Researcher: How does a small protein grip a helical surface where a few hydrophobic side chains lie among many charged ones? That is the problem at this site on the bacterial transcription elongation factor GreA.

The target sequence is: MESFYISQKKYEELQKELKRLKSEERPAVLKAIKEAKALGDLSENAEYKTAKEKQKFLESRISELQRKLANARILDESNFTTEKIVIGAKVTLKNLDNEDEEVYILVSKEESNYKENKISVDSPIGSSLIGKKEGDKLLVRTPGGNKKYKVLKIEKGF

The starting binder, 63 residues long, is: QKSKEADEKLVKLALDLMSFFEKGNKLSSEEFSKIMKEIAKLAEESDDPAFTRLLYNYVQDNA

Computed backbone of the complex, before any changes:
């Protein structure tokens, strides 16, 4: 996994979850497996299988969180600028094709949430916005066609 | 009983979603809502709130 940016808050959330999984869930799943094994053949088939499947999911989740934490780069909020579009910016765009205004917050893939207009810097529009300044025009290539935008405003999005 | 059946369904759902996301697939808004409602429904019958929370967080992070 390549390095990526996240907020300090998100990093701490991932750390806390990883600690909880290792200290609480892993022992609980191991205990459940042990108890299912001690109950005998019929219980072992159903309860044991379920416990082993929970273990598989848990270990996969732990590995995922470990990789994310190892590759995460925390946004430096103290040095945040609005002189150009950077990760963490709230950007107001004018769609030059239909004159509508669109607002996006640029975030890491790990923080993206399409319901909240939080787009990844890796998305077609996000990658095209990074480094642009107020007044700049840009062309975004999407599978549905090209879109033309003008950057109207750059603000702090956190 | 019912709680064991709910747990089995939650685990099966979790493994299916893990396979789905590991292939690079994404959920539509409708699919996300449907899955979150199913998790909530099964959570009401489940005796394992920790696993339910684990699954919920996983879907939120990968949706």
């Amino acid at each position: 996994m390549e390095s990526f940016y996240i907020s300090q808050k998100k990093y701490e959330e991932l750390q806390k979850e990883l600690k909880r999984l290792k200290s609480e869930e892993r022992p609980a799943v191991l205990k459940a497996i042990k108890e299912a094994k001690a109950l005998g053949d019929l219980s072992e088939n159903a309860e044991y299988k379920t416990a082993k499947e929970k273990q598989k999911f848990l270990e996969s989740r732990i590995s995922e969180l470990q990789r994310k934490l190892a590759n995460a780069r925390i946004l430096d909020e103290s040095n945040f600028t609005t002189e150009k579009i950077v990760i963490g910016a709230k950007v107001t765009l004018k769609n030059l094709d239909n004159e509508d205004e669109e607002v996006y917050i640029l975030v890491s893939k790990e923080e993206s949430n399409y319901k909240e207009n939080k787009i990844s810097v890796d998305s077609p529009i996000g990658s095209s916005l990074i480094g642009k300044k107020e007044g700049d025009k840009l062309l975004v290539r999407t599978p549905g066609g090209n879109k033309k935008y003008k950057v109207l405003k750059i603000e702090k999005g956190f | 009983q019912k709680s064991k059946e709910a747990d089995e369904k939650l685990v099966k759902l979790a493994l299916d979603l893990m396979s789905f996301f590991e292939k690079g697939n994404k959920l539509s808004s409708e699919e996300f809502s449907k899955i979150m409602k199913e998790i909530a429904k099964l959570a009401e019958e489940s005796d394992d709130p920790a696993f339910t929370r684990l699954l919920y967080n996983y879907v939120q992070d990968n949706a």

Modeller: The binder meets the site mainly with its first and third helices, which gather around the target's Phe57. Every structure and outcome here is a computed prediction, with no experimental measurement behind it. Each trial mutates the binder and is compared with the parent sequence, the best design so far.

Researcher: Would Ala14 to Val with Tyr58 to Arg make a stronger or a weaker candidate?

Modeller: Much weaker, the prediction says. Both original residues pack against the target's Phe57, and the variant has no reliable bound pose. Valine may crowd that ring, or arginine may replace the aromatic contact poorly. The starting sequence stays.

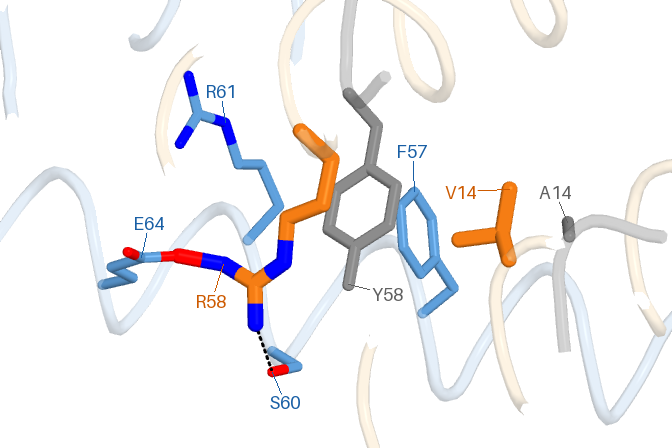
Tyr58 to Arg and Ala14 to Val near target Phe57, Ser60, Arg61 and Glu64, with old side chains gray, new ones orange and target residues blue. Only one of the repeated predictions is pictured each time, with dashes for its possible hydrogen bonds; only those that persist from model to model count as bonds in the text.

Researcher: Which way does binding move with Arg53 to Tyr and Leu54 to Ala, in helix 3?

Modeller: Upward: predicted binding improves. Arg53 sits near the target's Arg20, a like charge, whereas tyrosine packs against it. Leu54 lies against target Leu21, Phe57, Leu58 and Arg61, while alanine only grazes the surface. Relief of repulsion or of crowding could explain the gain. Both mutations enter the parent sequence.

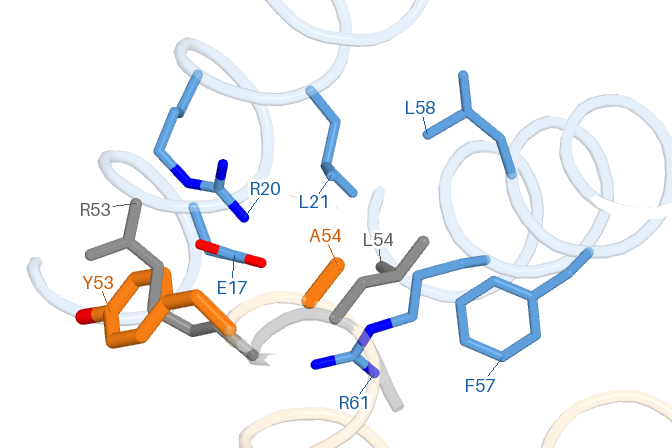
Leu54 to Ala and Arg53 to Tyr beside target Arg20, Leu21, Phe57 and Leu58.

Researcher: Does Met18 to Leu with Ala54 to Leu bring stronger binding?

Modeller: No, modelled binding weakens. In helix 1, Leu18 keeps methionine's contact with target Phe57 but trades Lys56 for Ser60. Leu54 regains its old packing, yet the binder's Asn57 loses its hydrogen bond to target Glu17. More hydrophobic contact need not mean a better fit, and the pair is dropped.

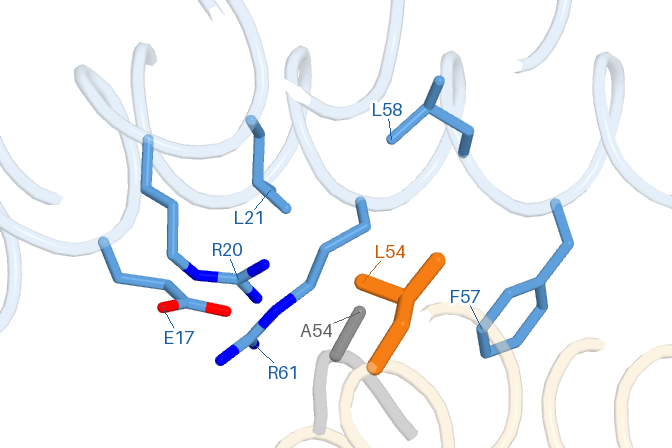
Ala54 to Leu among target Glu17, Leu21, Phe57, Leu58 and Arg61.

Researcher: Does Tyr53 to Asp with Asn57 to Leu undermine what the parent sequence does well?

Modeller: No, it keeps pace in the prediction. Asp53 hardly reaches target Arg20, and Leu57 rests on target Glu17 without asparagine's hydrogen bond. Neither the ring nor that bond appears essential, but with no gain the parent sequence stands.

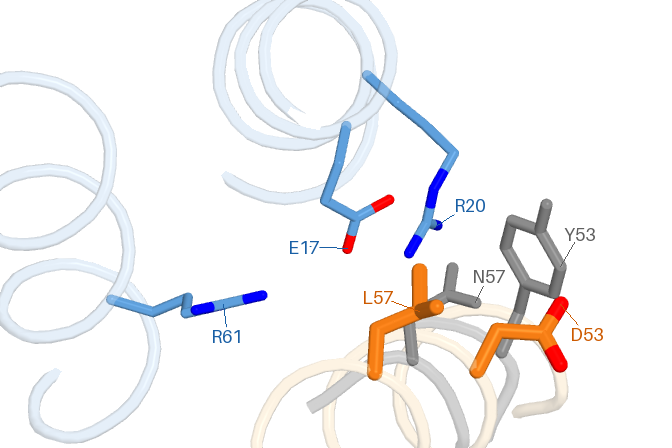
Asn57 to Leu and Tyr53 to Asp facing target Glu17, Arg20 and Arg61.

Researcher: Is Met18 to Arg with Tyr53 to Gly a stronger or a weaker candidate?

Modeller: Weaker, by the model. Arg18 gives up target Lys56 and Phe57 for Ser60, and Gly53 scarcely meets target Arg20. The binder's Leu15 and Leu55 also lose packing, though its Asp7 gains some. A positive charge near the target's lysine, or a flexible glycine in the helix, may be responsible. Neither is kept.

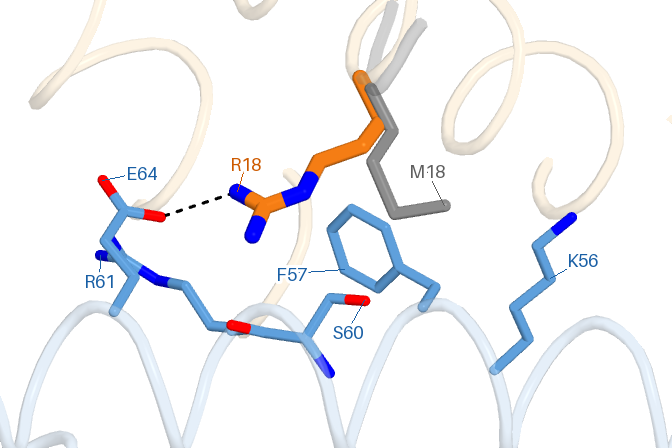
Met18 to Arg near target Lys56, Phe57 and Ser60.

Researcher: What direction does binding take with Ala50 to Tyr and Ala54 to Asp?

Modeller: Steeply downward in the prediction. Tyr50 packs on target Glu25, as alanine does. Asp54 forms a salt bridge with target Arg20 but lies close to Glu17 and Glu25, and the binder's Asn57 loses its hydrogen bond. Repulsion plausibly outweighs the bridge, although tyrosine's bulk may contribute. The parent sequence holds.

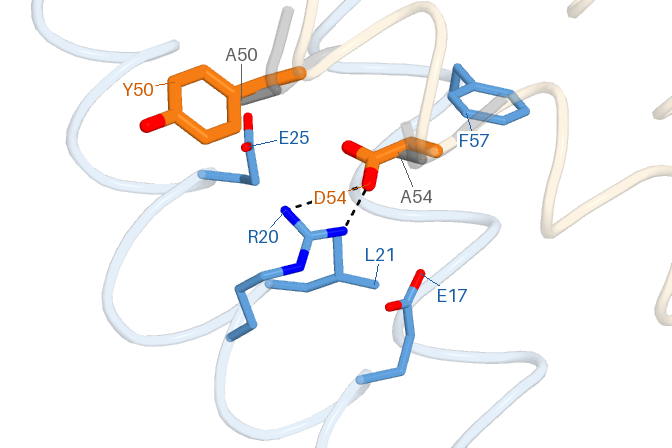
Ala54 to Asp and Ala50 to Tyr near target Glu17, Arg20 and Glu25.

Researcher: Do Asn57 to His and Gln60 to His strengthen binding?

Modeller: No, predicted binding about matches the parent sequence, which stays. His57 leaves target Glu17 and just brushes Arg61, while His60 loses glutamine's faint contact with target Asn113. These helix 3 positions seem tolerant.

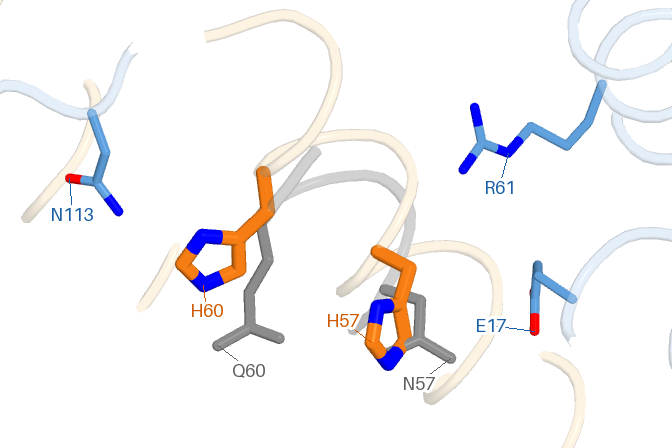
Asn57 to His and Gln60 to His with target Glu17, Arg61 and Asn113.

Researcher: Does Glu8 to Ile with Phe51 to Leu undermine the interface?

Modeller: Yes, it is predicted to bind less well and is set aside. Position 8 in helix 1 only skims target Thr50 either way. Leu51 still packs on target Lys54 and Phe57, but may fill that space less fully than a flat aromatic ring. The binder's Asn57 also loses its bond to target Glu17.

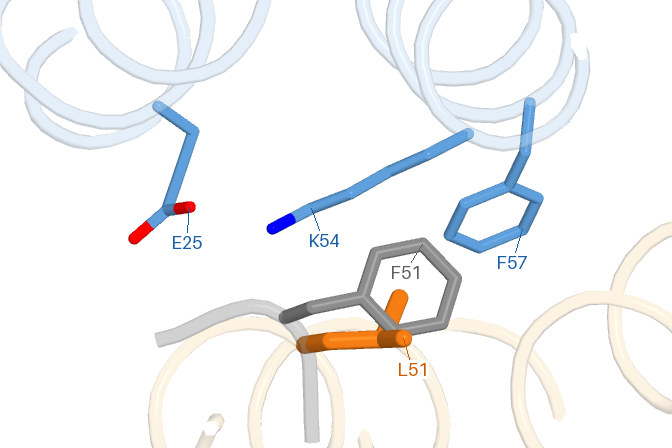
Phe51 to Leu against target Lys54 and Phe57.

Researcher: Would Ala14 to Leu with Tyr53 to Glu be stronger or weaker?

Modeller: Far weaker, computationally, with no dependable pose, so neither is retained. Ala14 normally sits against target Phe57, and Tyr53 against target Arg20. Since an acid at 53 is tolerated in an earlier trial, I suspect that leucine is too large for position 14.

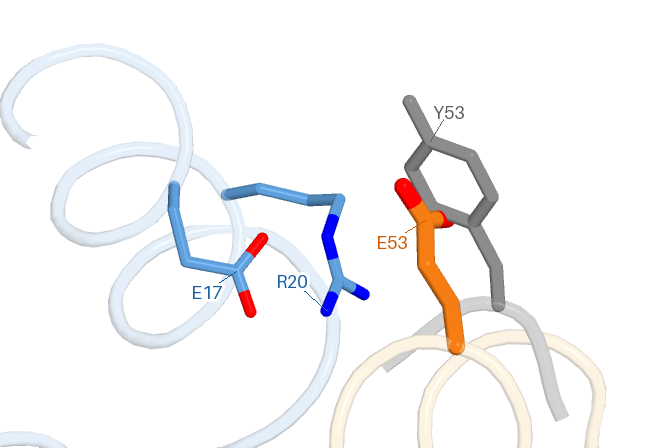
Tyr53 to Glu near target Glu17 and Arg20.

Researcher: How does binding shift with Glu8 to Tyr and Asp61 to Trp?

Modeller: Sharply downward, as modelled. Tyr8 makes only glancing contact with target Thr50. Trp61, late in helix 3, spreads over target Leu14, Glu17, Arg61 and Leu65, but forfeits aspartate's salt bridges to Lys10 and Arg61. The added packing probably cannot repay the lost charge pairing. The parent sequence is unchanged.

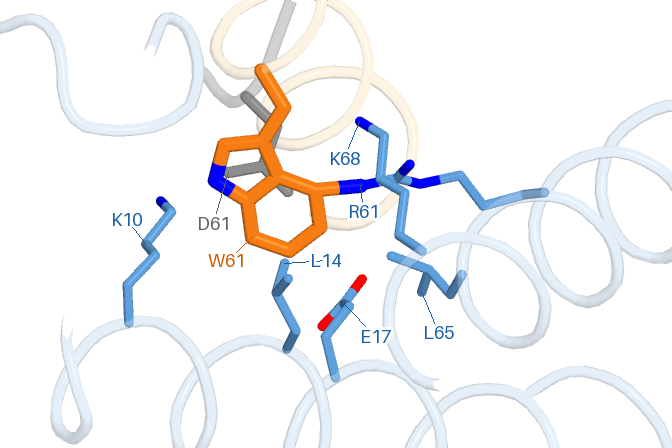
Asp61 to Trp among target Lys10, Leu14, Arg61 and Leu65.

Researcher: Does Gln1 to Ser with Glu8 to Arg yield stronger binding?

Modeller: Yes, stronger binding is predicted, and this becomes the parent sequence. The contacts do not explain it: the terminal residue has no lasting target contact either way, Arg8 only grazes target Thr50, and the binder's Asn57 loses its hydrogen bond. A positive charge might suit the target's Glu47 and Glu53 in that region, but that is conjecture.

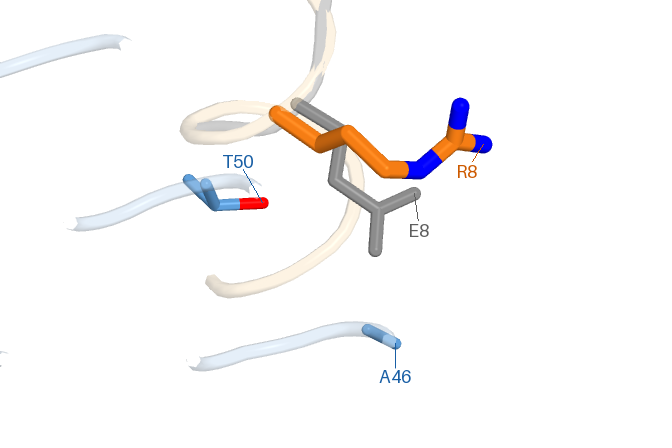
Glu8 to Arg beside target Ala46 and Thr50.

Researcher: Do Leu55 to Ala and Asp61 to Tyr undermine that design?

Modeller: Yes, predicted binding falls, so both are discarded. Ala55 nearly loses leucine's contact with target Phe57, and Tyr61 exchanges the salt bridges for packing on target Lys10 and Leu14. The binder's Val11 and Met18 also shed contacts. Either mutation could loosen the fit.

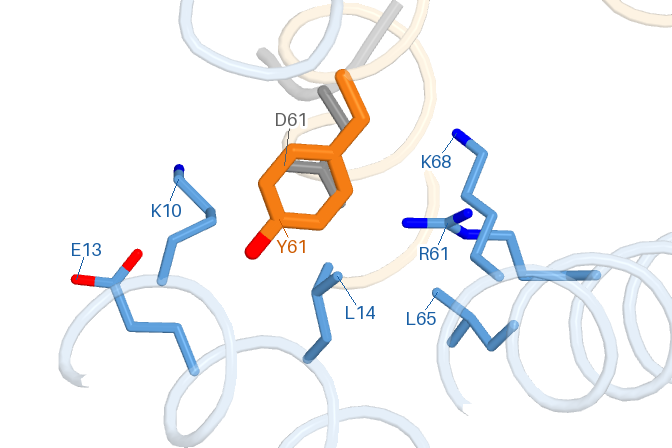
Asp61 to Tyr near target Lys10, Leu14 and Arg61.

Researcher: Is Val11 to Gln with Ala50 to Tyr a stronger or a weaker candidate?

Modeller: Much weaker in the model, which finds no convincing pose. In the parent sequence, which stays, Val11 nestles against target Thr50, Glu53 and Lys54, and the backbone of Ala50 hydrogen-bonds to target Arg20. A longer, polar glutamine or a bulky tyrosine could disturb these close approaches.

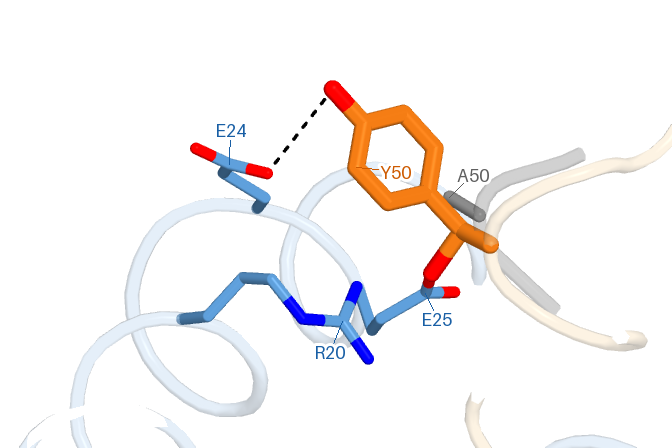
Ala50 to Tyr near target Arg20, Glu24 and Glu25.

Researcher: Which direction follows from Leu55 to Asn with Asn62 to Asp?

Modeller: A large predicted drop, with no trustworthy pose. Asn55 puts a polar amide where leucine covers target Phe57. Asp62 puts an acid where asparagine hydrogen-bonds to target Glu64, inviting repulsion. Both are plausible causes, and neither goes forward.

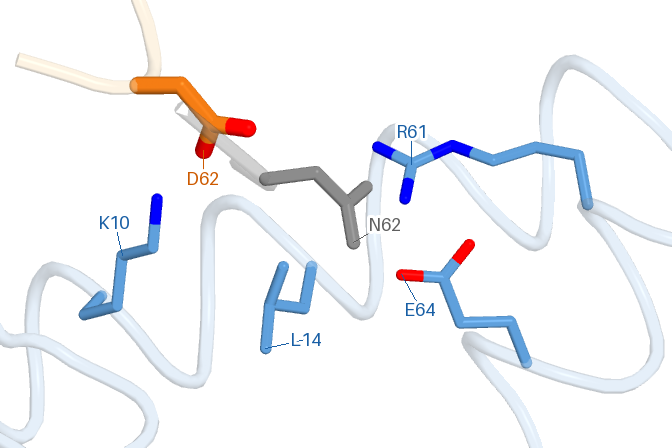
Asn62 to Asp near target Arg61 and Glu64, with the variant laid onto the earlier design's pose.

Researcher: Does Val11 to Trp with Asp48 to Trp improve binding?

Modeller: No, predicted binding weakens greatly and the pose becomes uncertain. Tryptophan may not fit valine's niche by target Thr50, Glu53 and Lys54. Replacing the loop residue Asp48 removes a like charge near target Glu25, but also a salt bridge to target Lys54. The parent sequence remains.

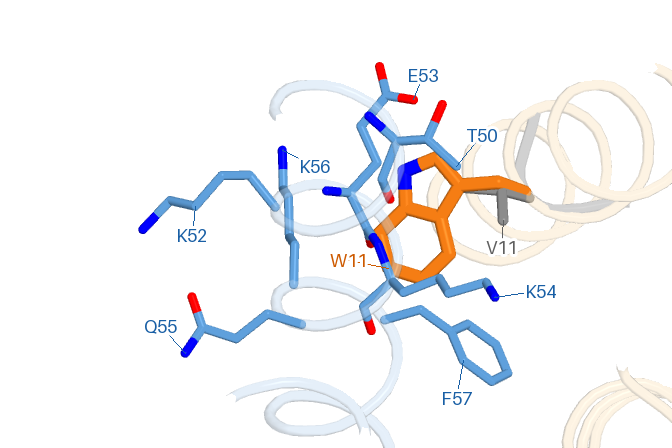
Val11 to Trp near target Thr50, Glu53 and Lys54, with the variant laid onto the earlier design's pose.

Researcher: Does Val11 to Ile with Leu15 to Lys undermine helix 1's grip?

Modeller: Yes, severely in the prediction, so neither is adopted. Ile11 keeps valine's contacts, but Lys15 abandons leucine's packing on target Glu53, Lys56 and Phe57. The binder's Asp7 also loses its salt bridge to target Lys54. Lysine looks the likelier cause, bringing charge to a spot that leucine fills with hydrocarbon.

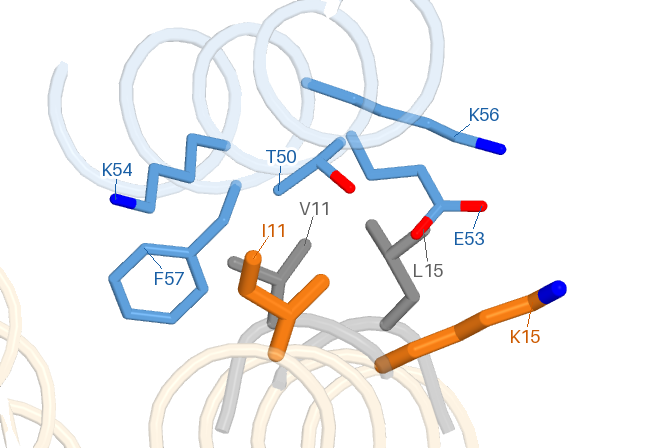
Val11 to Ile and Leu15 to Lys along target Thr50, Glu53, Lys54, Lys56 and Phe57.

Researcher: Would Met18 to Leu with Ala50 to Gly be stronger or weaker?

Modeller: Stronger, the prediction says, and both join the parent sequence. Leu18 rests on target Ser60 instead of Lys56 and Phe57, while Gly50 keeps the backbone bond to target Arg20. The binder's Phe51 gains target Leu58, its Tyr53 gains Glu17, and its Asn57 bonds to Arg61, though its Phe32 leaves Lys115. Glycine may let helix 3 settle closer. Leu18's presence here also suggests that Leu54 is the liability in their earlier pairing.

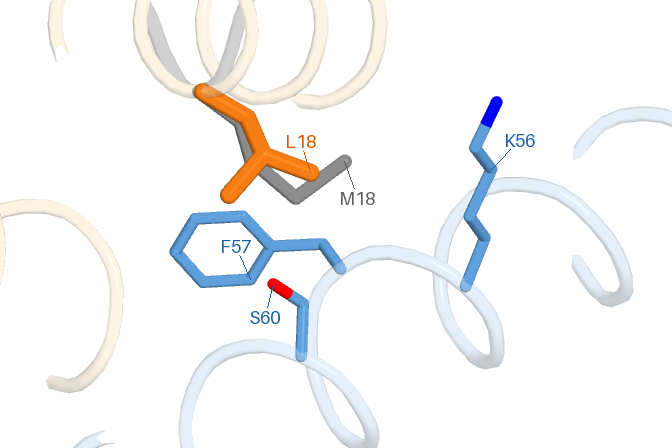
Met18 to Leu beside target Lys56, Phe57 and Ser60.

Researcher: Where does binding go with Phe51 to Lys and Leu55 to Val?

Modeller: Far downward in the model, with no credible pose. Phe51 packs on target Lys54, Phe57 and Leu58, and Leu55 on Phe57. A charged lysine and a shorter valine probably dismantle that hydrophobic cluster. Neither is kept.

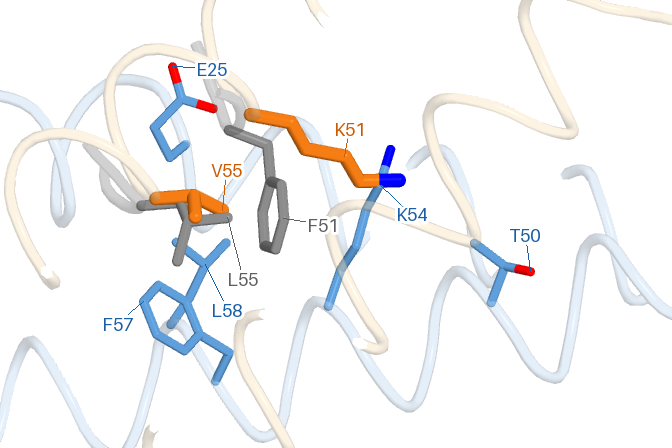
Phe51 to Lys and Leu55 to Val near target Lys54, Phe57 and Leu58, with the variant laid onto the earlier design's pose.

Researcher: Which design comes out best overall?

Modeller: The one carrying Ser1, Arg8, Leu18, Gly50, Tyr53 and Ala54. It is predicted to bind far better than the starting binder, with a confidently modelled interface.

Its sequence is: SKSKEADRKLVKLALDLLSFFEKGNKLSSEEFSKIMKEIAKLAEESDDPGFTYALYNYVQDNA

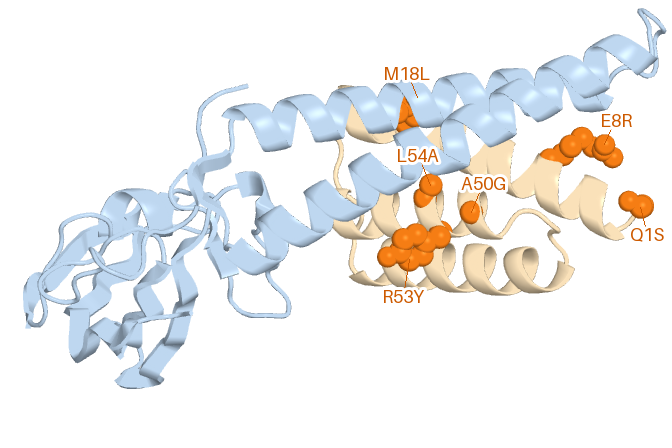
The final complex, with the target pale blue, the binder pale orange and side chains that differ from the start as orange spheres.

Researcher: So what does this target want from a binder?

Modeller: Mutations come in pairs here, so single-position preferences are inferences. The predictions favor enclosing the target's Phe57 with the binder's small Ala14, aromatic Phe51 and Tyr58, and aliphatic Leu55, with Val11, Leu15 and Leu18 packing along the same target helix. Around that core they favor binder Lys4 paired with target Glu47, Asp7 and Asp48 with target Lys54, Asp61 with target Lys10 and Arg61, and neutral Asn62 with target Glu64. Binder positions 50 and 54 do best small, while 53, 57 and 60 allow some variety. The changes to avoid appear to be bulk at 11, 14, 50 or 54, charged or polar replacements at 15, 51 or 55, acids facing the target's glutamates, and trading the salt bridges of Asp61 for aromatic packing.